The target is a 2Fe-2S ferredoxin-type domain-containing protein from Acetobacteraceae: MARVENTMSDQAFDVVLARSGRTVHVSAGQSIANALLDAGIDVAVACEEGMCGACVVPLLAGEADHRDTVLGDDEQQRAIALCCSRARTPSLTLDM

The starting binder is an antibody Fv: VH: QVQLQESGPGLVKPSQTLSLTCTVSAYSKKQKLQINWIRQHPGKGLEWIGYIHTNGPTDYNPSLKSRVTISRDTSKNQFSLKLSSVTAADTAVYYCARETLVSRYLSWGQGTTLTVSS VL: DIQMTQSPSSLSASVGDRVTITCRASQNIQYWLAWYQQKPGKVPKPLIYSADRLQSGVPSRFSGSGSGTDFTLTISSLQPEDVATYFCHQAFNFLFTFGAGTKLELK

Modelled complex:
Amino acid sequence: MARVENTMSDQAFDVVLARSGRTVHVSAGQSIANALLDAGIDVAVACEEGMCGACVVPLLAGEADHRDTVLGDDEQQRAIALCCSRARTPSLTLDM
Amino acid sequence: QVQLQESGPGLVKPSQTLSLTCTVSAYSKKQKLQINWIRQHPGKGLEWIGYIHTNGPTDYNPSLKSRVTISRDTSKNQFSLKLSSVTAADTAVYYCARETLVSRYLSWGQGTTLTVSS
Amino acid sequence: DIQMTQSPSSLSASVGDRVTITCRASQNIQYWLAWYQQKPGKVPKPLIYSADRLQSGVPSRFSGSGSGTDFTLTISSLQPEDVATYFCHQAFNFLFTFGAGTKLELK
Repeated sequence: MARVENTMSDQAFDVVLARSGRTVHVSAGQSIANALLDAGIDVAVACEEGMCGACVVPLLAGEADHRDTVLGDDEQQRAIALCCSRARTPSLTLDM
Repeated sequence: QVQLQESGPGLVKPSQTLSLTCTVSAYSKKQKLQINWIRQHPGKGLEWIGYIHTNGPTDYNPSLKSRVTISRDTSKNQFSLKLSSVTAADTAVYYCARETLVSRYLSWGQGTTLTVSS
Repeated sequence: DIQMTQSPSSLSASVGDRVTITCRASQNIQYWLAWYQQKPGKVPKPLIYSADRLQSGVPSRFSGSGSGTDFTLTISSLQPEDVATYFCHQAFNFLFTFGAGTKLELK
């Protein structure tokens, strides 16, 4: 896997919101949190750097690329920090 | 399953600093925790005091912020609450509680009663 | 601060009654609401998280509903052991706030 310093950008992906049924596109240069906010979906954020946990939501499907410092190993399969983490799969499904 | 136990002096005189300890047991090294302090005045509702996350961040109730410090002893799996300049209004049951970030609910300790009295 | 207005402050009901308790948030908190039961002399016990998710070990007669600003806790058929004070809790942000509580008594 190429390091971030050696690649131009992250890849785009989709987020499926299980509670609402909406699908939101996340652009390569855009955080999940900002994509949701642009779509009119409020997201609680505080530090926006993955340190405080305010933006953590349950992950129902897909594989996250975890970039936060708040989730323990036991939580990473079941949650994602929207302010900083991304997807390893074409889509993620969130309990939102 | 993480378990929480509060301990403290039971009785404190006005103007002194209250110091309480929350001891955490059954804690996996892989877990990260958010520990909250919450109090309940006699016959009244619940008041959030503040939190500390094991990765460092803290925050406090604005109404108490000038008098409160929450800290962690990393060597002992202990979290502490200090509340300065106490008055009779600080008499309450004090709880520590763990929040799970995934589900955002609180798992409460057993509570410790603090009375402020001359 | 996000204010949580809980009603009623107290109520009496008979065994078998359907009981509803409400909380209203002063702003949109999505579904980040939890409910707790506190029996006299005991610590609060989680019942519901994320507005409508039943905590493990909680009887199925308890349910939660709502999103945004208006939330309801329902006991479908009141049992004697359900006598307690019930609190709502917003966890949308880390400045946690609680409803004032609802004291539930038997008639």

The site spans loop residues R19, D42–V45, M51–C55 and T69–G72, strand residues V56–P58 and A79, and helical E75 and R78. Binder residues carry H: (heavy) or L: (light), target residues have no prefix, and numbering is sequential along each chain. Every structure and binding outcome here is computed, not measured.

Does H:Q31→Y + L:F92→L hold the target more firmly than the starting design? No, just as firmly, the prediction says. The CDR-H1 tyrosine rests against D74, which glutamine only grazed, and H:R98 gains a salt bridge there. In CDR-L3, however, leucine nearly loses A44, and L:Q30 loses its hydrogen bond to the D42 backbone. Gains and losses may cancel, and the start remains the current lead.

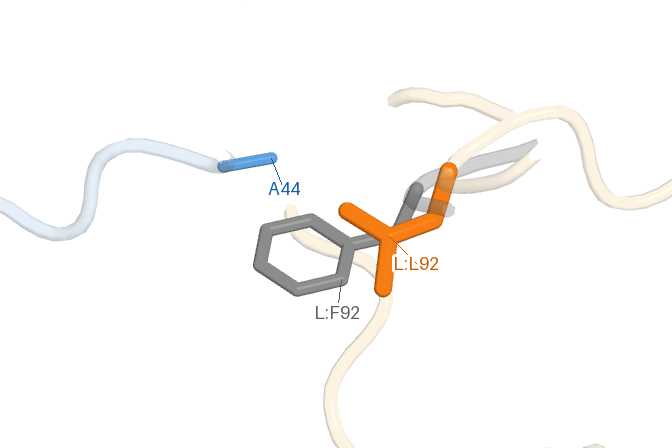
L:F92→L beside A44, with the old side chain gray, the new one orange and the target blue. Only one of the repeated predictions is pictured each time, with dashes for its possible hydrogen bonds; some don't hold up in repeat predictions, and the text doesn't count them.

How does H:L101→I stack up against the current lead? Predicted binding is roughly level. This CDR-H3 residue trades contact with V70 for V56, plausibly an even exchange of hydrophobic partners. Leucine stays.

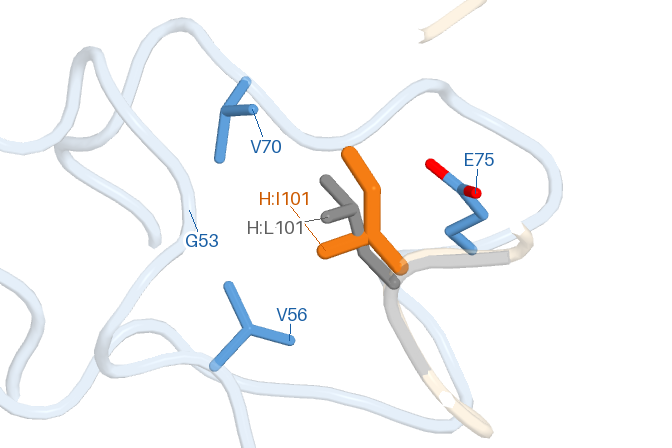
H:L101→I among G53, V56, V70 and E75.

Does H:Y51→R + L:Y31→R make a weaker binder? Yes, it is predicted to be weaker and is dropped. H:Y51 in CDR-H2 only brushes C52, while L:Y31 in CDR-L1 lies against R19 and M96 and hydrogen-bonds to the D95 backbone. The candidate cannot be placed reliably, so repulsion from R19 is only a conjecture.

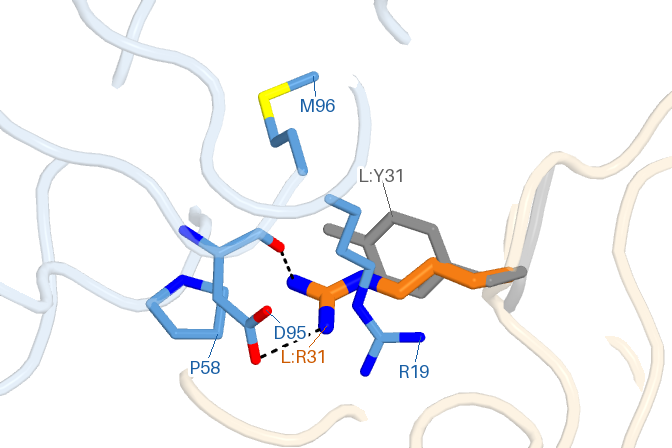
L:Y31→R with R19, P58, D95 and M96.

Following L:Q30→N + L:F94→Y, how does binding compare? It is predicted to be better, and this candidate becomes the current lead. The shorter CDR-L1 amide keeps the bond to the D42 backbone. In CDR-L3, tyrosine merely skims A54, where phenylalanine covered C52, G53 and A54. Meanwhile L:W32 reaches V57 and L:S50 gains a backbone hydrogen bond with R19. The light chain may settle better, but neither edit can be credited alone.

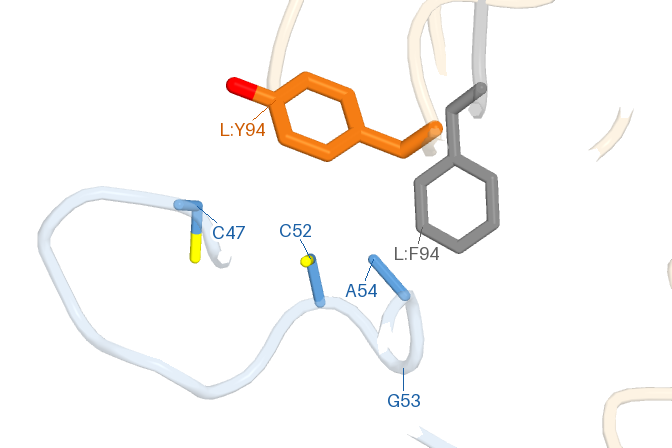
L:F94→Y near C47, C52, G53 and A54.

How would binding shift with L:Y31→D + L:R53→E? It is predicted to weaken sharply, so the pair is discarded. Acids might seem suited to R19, but they remove the tyrosine lying against R19 and M96 and the CDR-L2 salt bridge to D95. They may also repel D95, although no dependable pose emerges to show it.

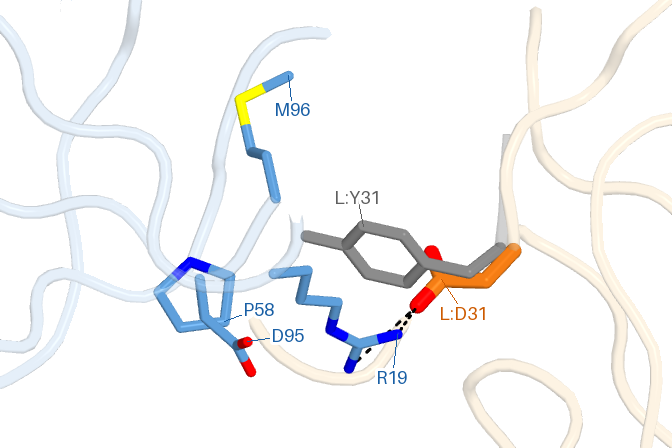
L:Y31→D with R19, P58, D95 and M96.

Is H:P57→N an improvement? Yes, a predicted improvement, and it carries forward. Asparagine keeps this CDR-H2 position against M51 and adds a hydrogen bond to its backbone. Proline has no donor to offer, so the new bond is a likely reason.

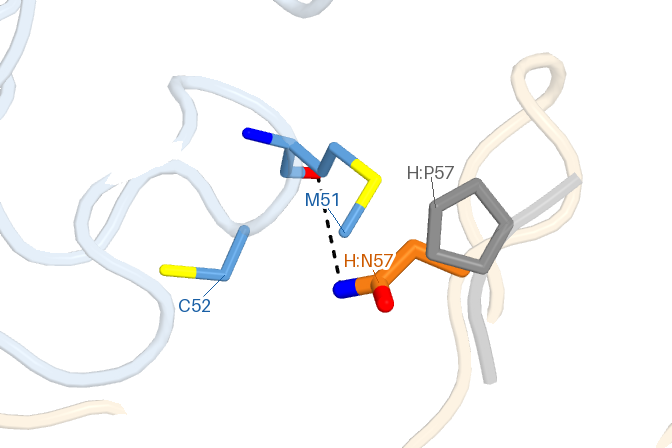
H:P57→N beside M51 and C52.

Does H:D59→N grip the target more firmly than the current lead? No, the modelled grip is about the same. Neither side chain at this CDR-H2 position consistently meets the target, which may be why removing the charge matters little. Aspartate stays.

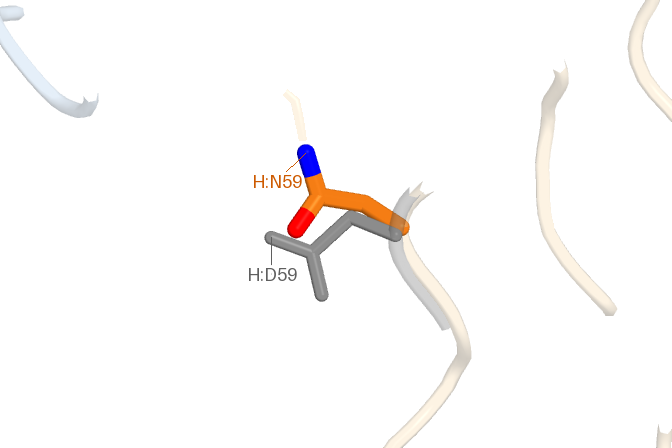
H:D59→N, with no target residue near enough to draw.

Where does H:V102→L stand against the current lead? Behind it in predicted binding, so valine stays. Valine in CDR-H3 nestles among P58, E75, R78 and A79, and leucine keeps all but E75. Although H:K32 gains L71 and L:Y94 gains C52, the longer side chain seems to fit less well.

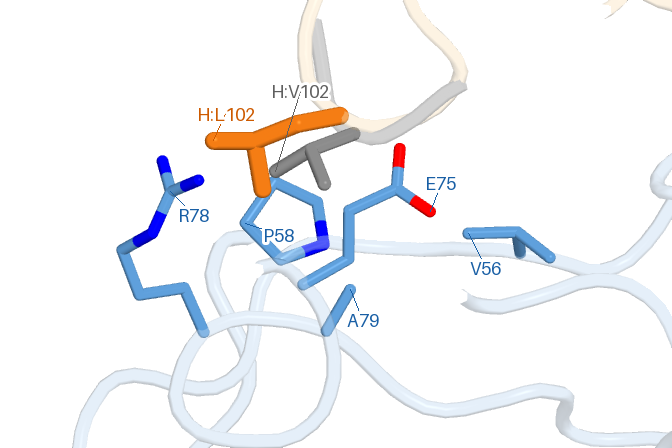
H:V102→L among V56, P58, E75, R78 and A79.

Does H:V102→L + L:F92→W weaken the binder? Yes, by prediction, and it is set aside. Leucine again misses E75. Tryptophan spreads from A44 onto D42 and V43, and H:K32 and H:N55 add contacts along T69–L71, but L:N30 loses its D42 backbone bond. Since leucine already fares worse alone, the tryptophan's own effect is unclear.

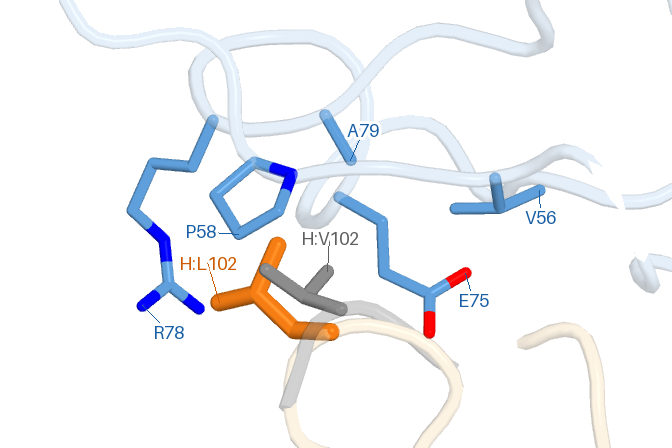
H:V102→L from the paired edit, with V56, P58, E75, R78 and A79.

After H:V102→W, how does the binder compare? It is expected to bind worse and is not kept. The large ring retains P58, R78 and A79 but also misses E75, and H:N55 loses a hydrogen bond to T69. Together with leucine, this suggests a niche sized for a compact side chain.

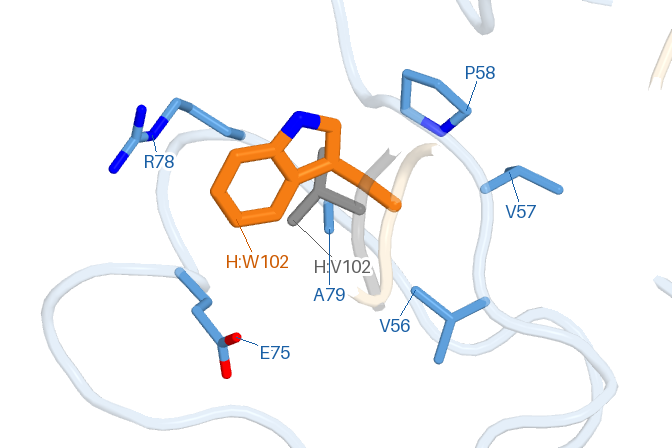
H:V102→W among V56–P58, E75, R78 and A79.

What would H:N55→H + H:L101→F do to binding? The prediction is a steep decline, leaving the current lead unchanged. In CDR-H2, histidine keeps the M51 backbone bond but only leans on T69, where asparagine made hydrogen bonds. Phenylalanine extends beyond V70 to G53, V56 and L71, while H:V102 loses P58 and A79. Lost bonds, crowding or both could be responsible.

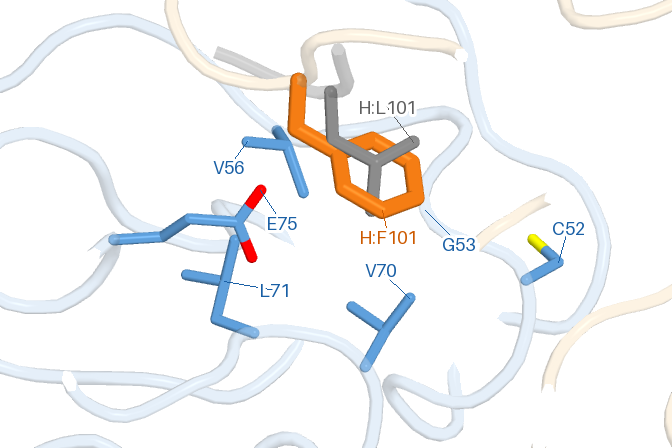
H:L101→F among C52, G53, V56, V70, L71 and E75.

Is L:L95→P an improvement on the current lead? Yes, predicted binding improves, and proline is retained. Neither residue has a lasting target contact. Next door, L:N93 gains A44 and L:Y94 moves from A46 to A54. Proline restricts the backbone, so it may help by shaping CDR-L3.

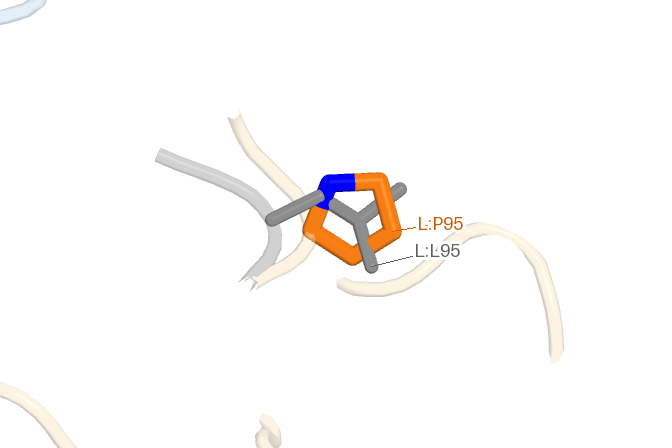
L:L95→P, with no target residue within drawing range.

Does H:S103→E + L:R53→K leave the target more firmly bound? Yes, in the model, and both edits carry forward. Glutamate gives CDR-H3 a salt bridge to R78, where serine made no regular contact. Lysine remains near the like-charged R19 and gives up the D95 bridge, while H:V102 loses P58. The new charge pair is a plausible source of the gain, though it is not tested alone.

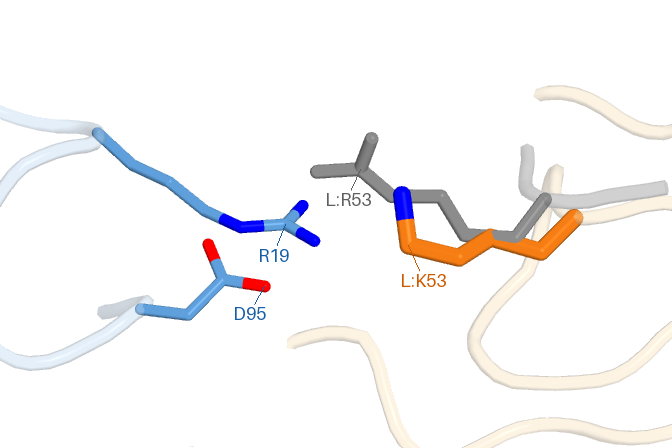
L:R53→K with R19 and D95.

How does H:Y51→K stack up? Far behind in predicted binding, so tyrosine stays. Either residue only grazes C52, but the neighbors rearrange. H:H53 leaves V70 for C52, H:T54 bonds to the V70 backbone instead, and H:K32 loses its T69 backbone bond. The ring may support these loops, a role that arginine could also have failed to fill.

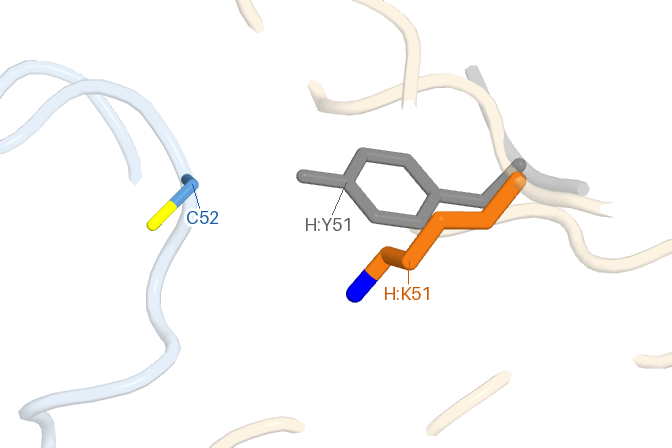
H:Y51→K beside C52.

Does H:E103→Y + L:N93→Y make the binder weaker? Yes, the computed binding is weaker, and neither edit survives. H:Y103 trades the R78 salt bridge for contact with P58. L:Y93 leaves A44 for A46 and a hydrogen bond to the V45 backbone. H:V102 regains P58 and L:Y31 regains M96, but H:L101 loses L71. The missing bridge is a reasonable suspect, though the edits cannot be separated.

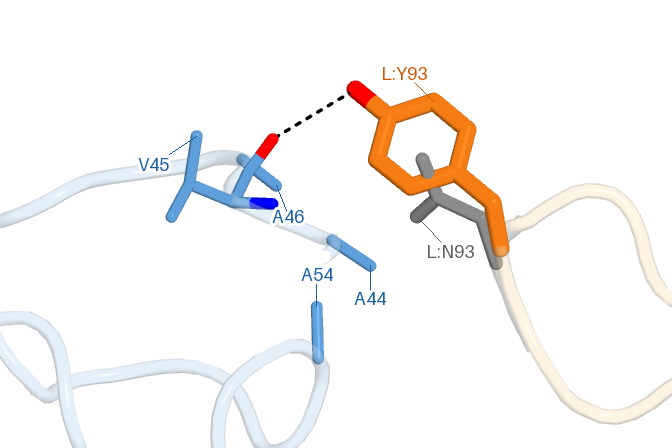
L:N93→Y near A44, V45, A46 and A54.

Following L:Y31→K, how does binding compare with the current lead? It is predicted to be worse, so tyrosine remains. Lysine still lies against R19 and adds a salt bridge to D95, but it brings like charges together. Since candidates with arginine or aspartate here also fall behind, a neutral ring may suit this spot better than either charge.

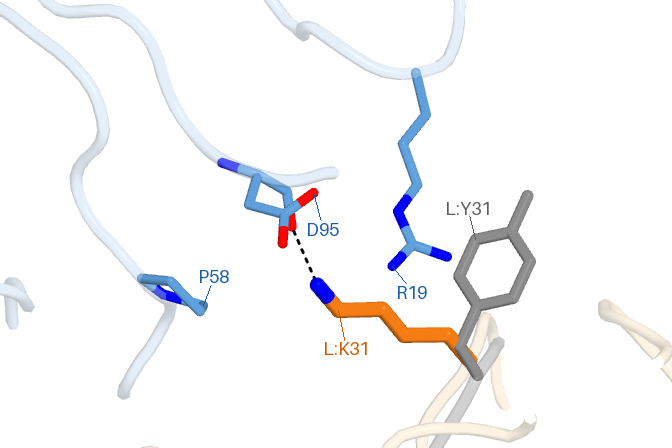
L:Y31→K with R19, P58 and D95.

The best design overall combines H:P57→N + H:S103→E + L:Q30→N + L:R53→K + L:F94→Y + L:L95→P. Its modelled interface is confident, and it is predicted to bind far better than the start: VH: QVQLQESGPGLVKPSQTLSLTCTVSAYSKKQKLQINWIRQHPGKGLEWIGYIHTNGNTDYNPSLKSRVTISRDTSKNQFSLKLSSVTAADTAVYYCARETLVERYLSWGQGTTLTVSS VL: DIQMTQSPSSLSASVGDRVTITCRASQNINYWLAWYQQKPGKVPKPLIYSADKLQSGVPSRFSGSGSGTDFTLTISSLQPEDVATYFCHQAFNYPFTFGAGTKLELK

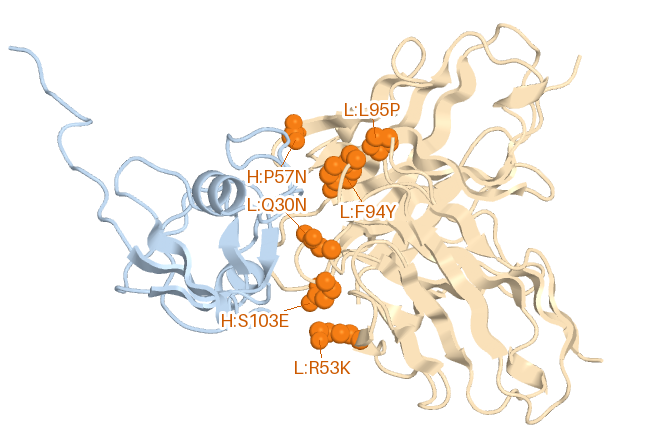
The final complex, with the target pale blue, the binder pale orange and changed side chains as orange spheres.

For this target, the predictions favor polar side chains that reach loop backbones: H:N55 and H:N57 at M51, H:N55 and H:K32 at T69, H:H53 at V70, H:R104 at A54 and V56, and L:N30 at D42. In CDR-H3 they favor leucine or isoleucine at H:101, compact valine at H:102 against E75, R78 and A79, and, less certainly, an acid at H:103 facing R78. Aromatic contacts come from L:Y31 on R19, L:W32 on P58 and L:F92 on V43 and A44, while H:Y51 and L:P95 appear to help indirectly.

The predictions argue against enlarging H:102, putting a positive charge at H:51, charging L:31, making L:31 and L:53 acidic together, or placing rings at both H:55 and H:101. Extra contacts seem to help little when they displace existing hydrogen bonds or disturb neighboring residues.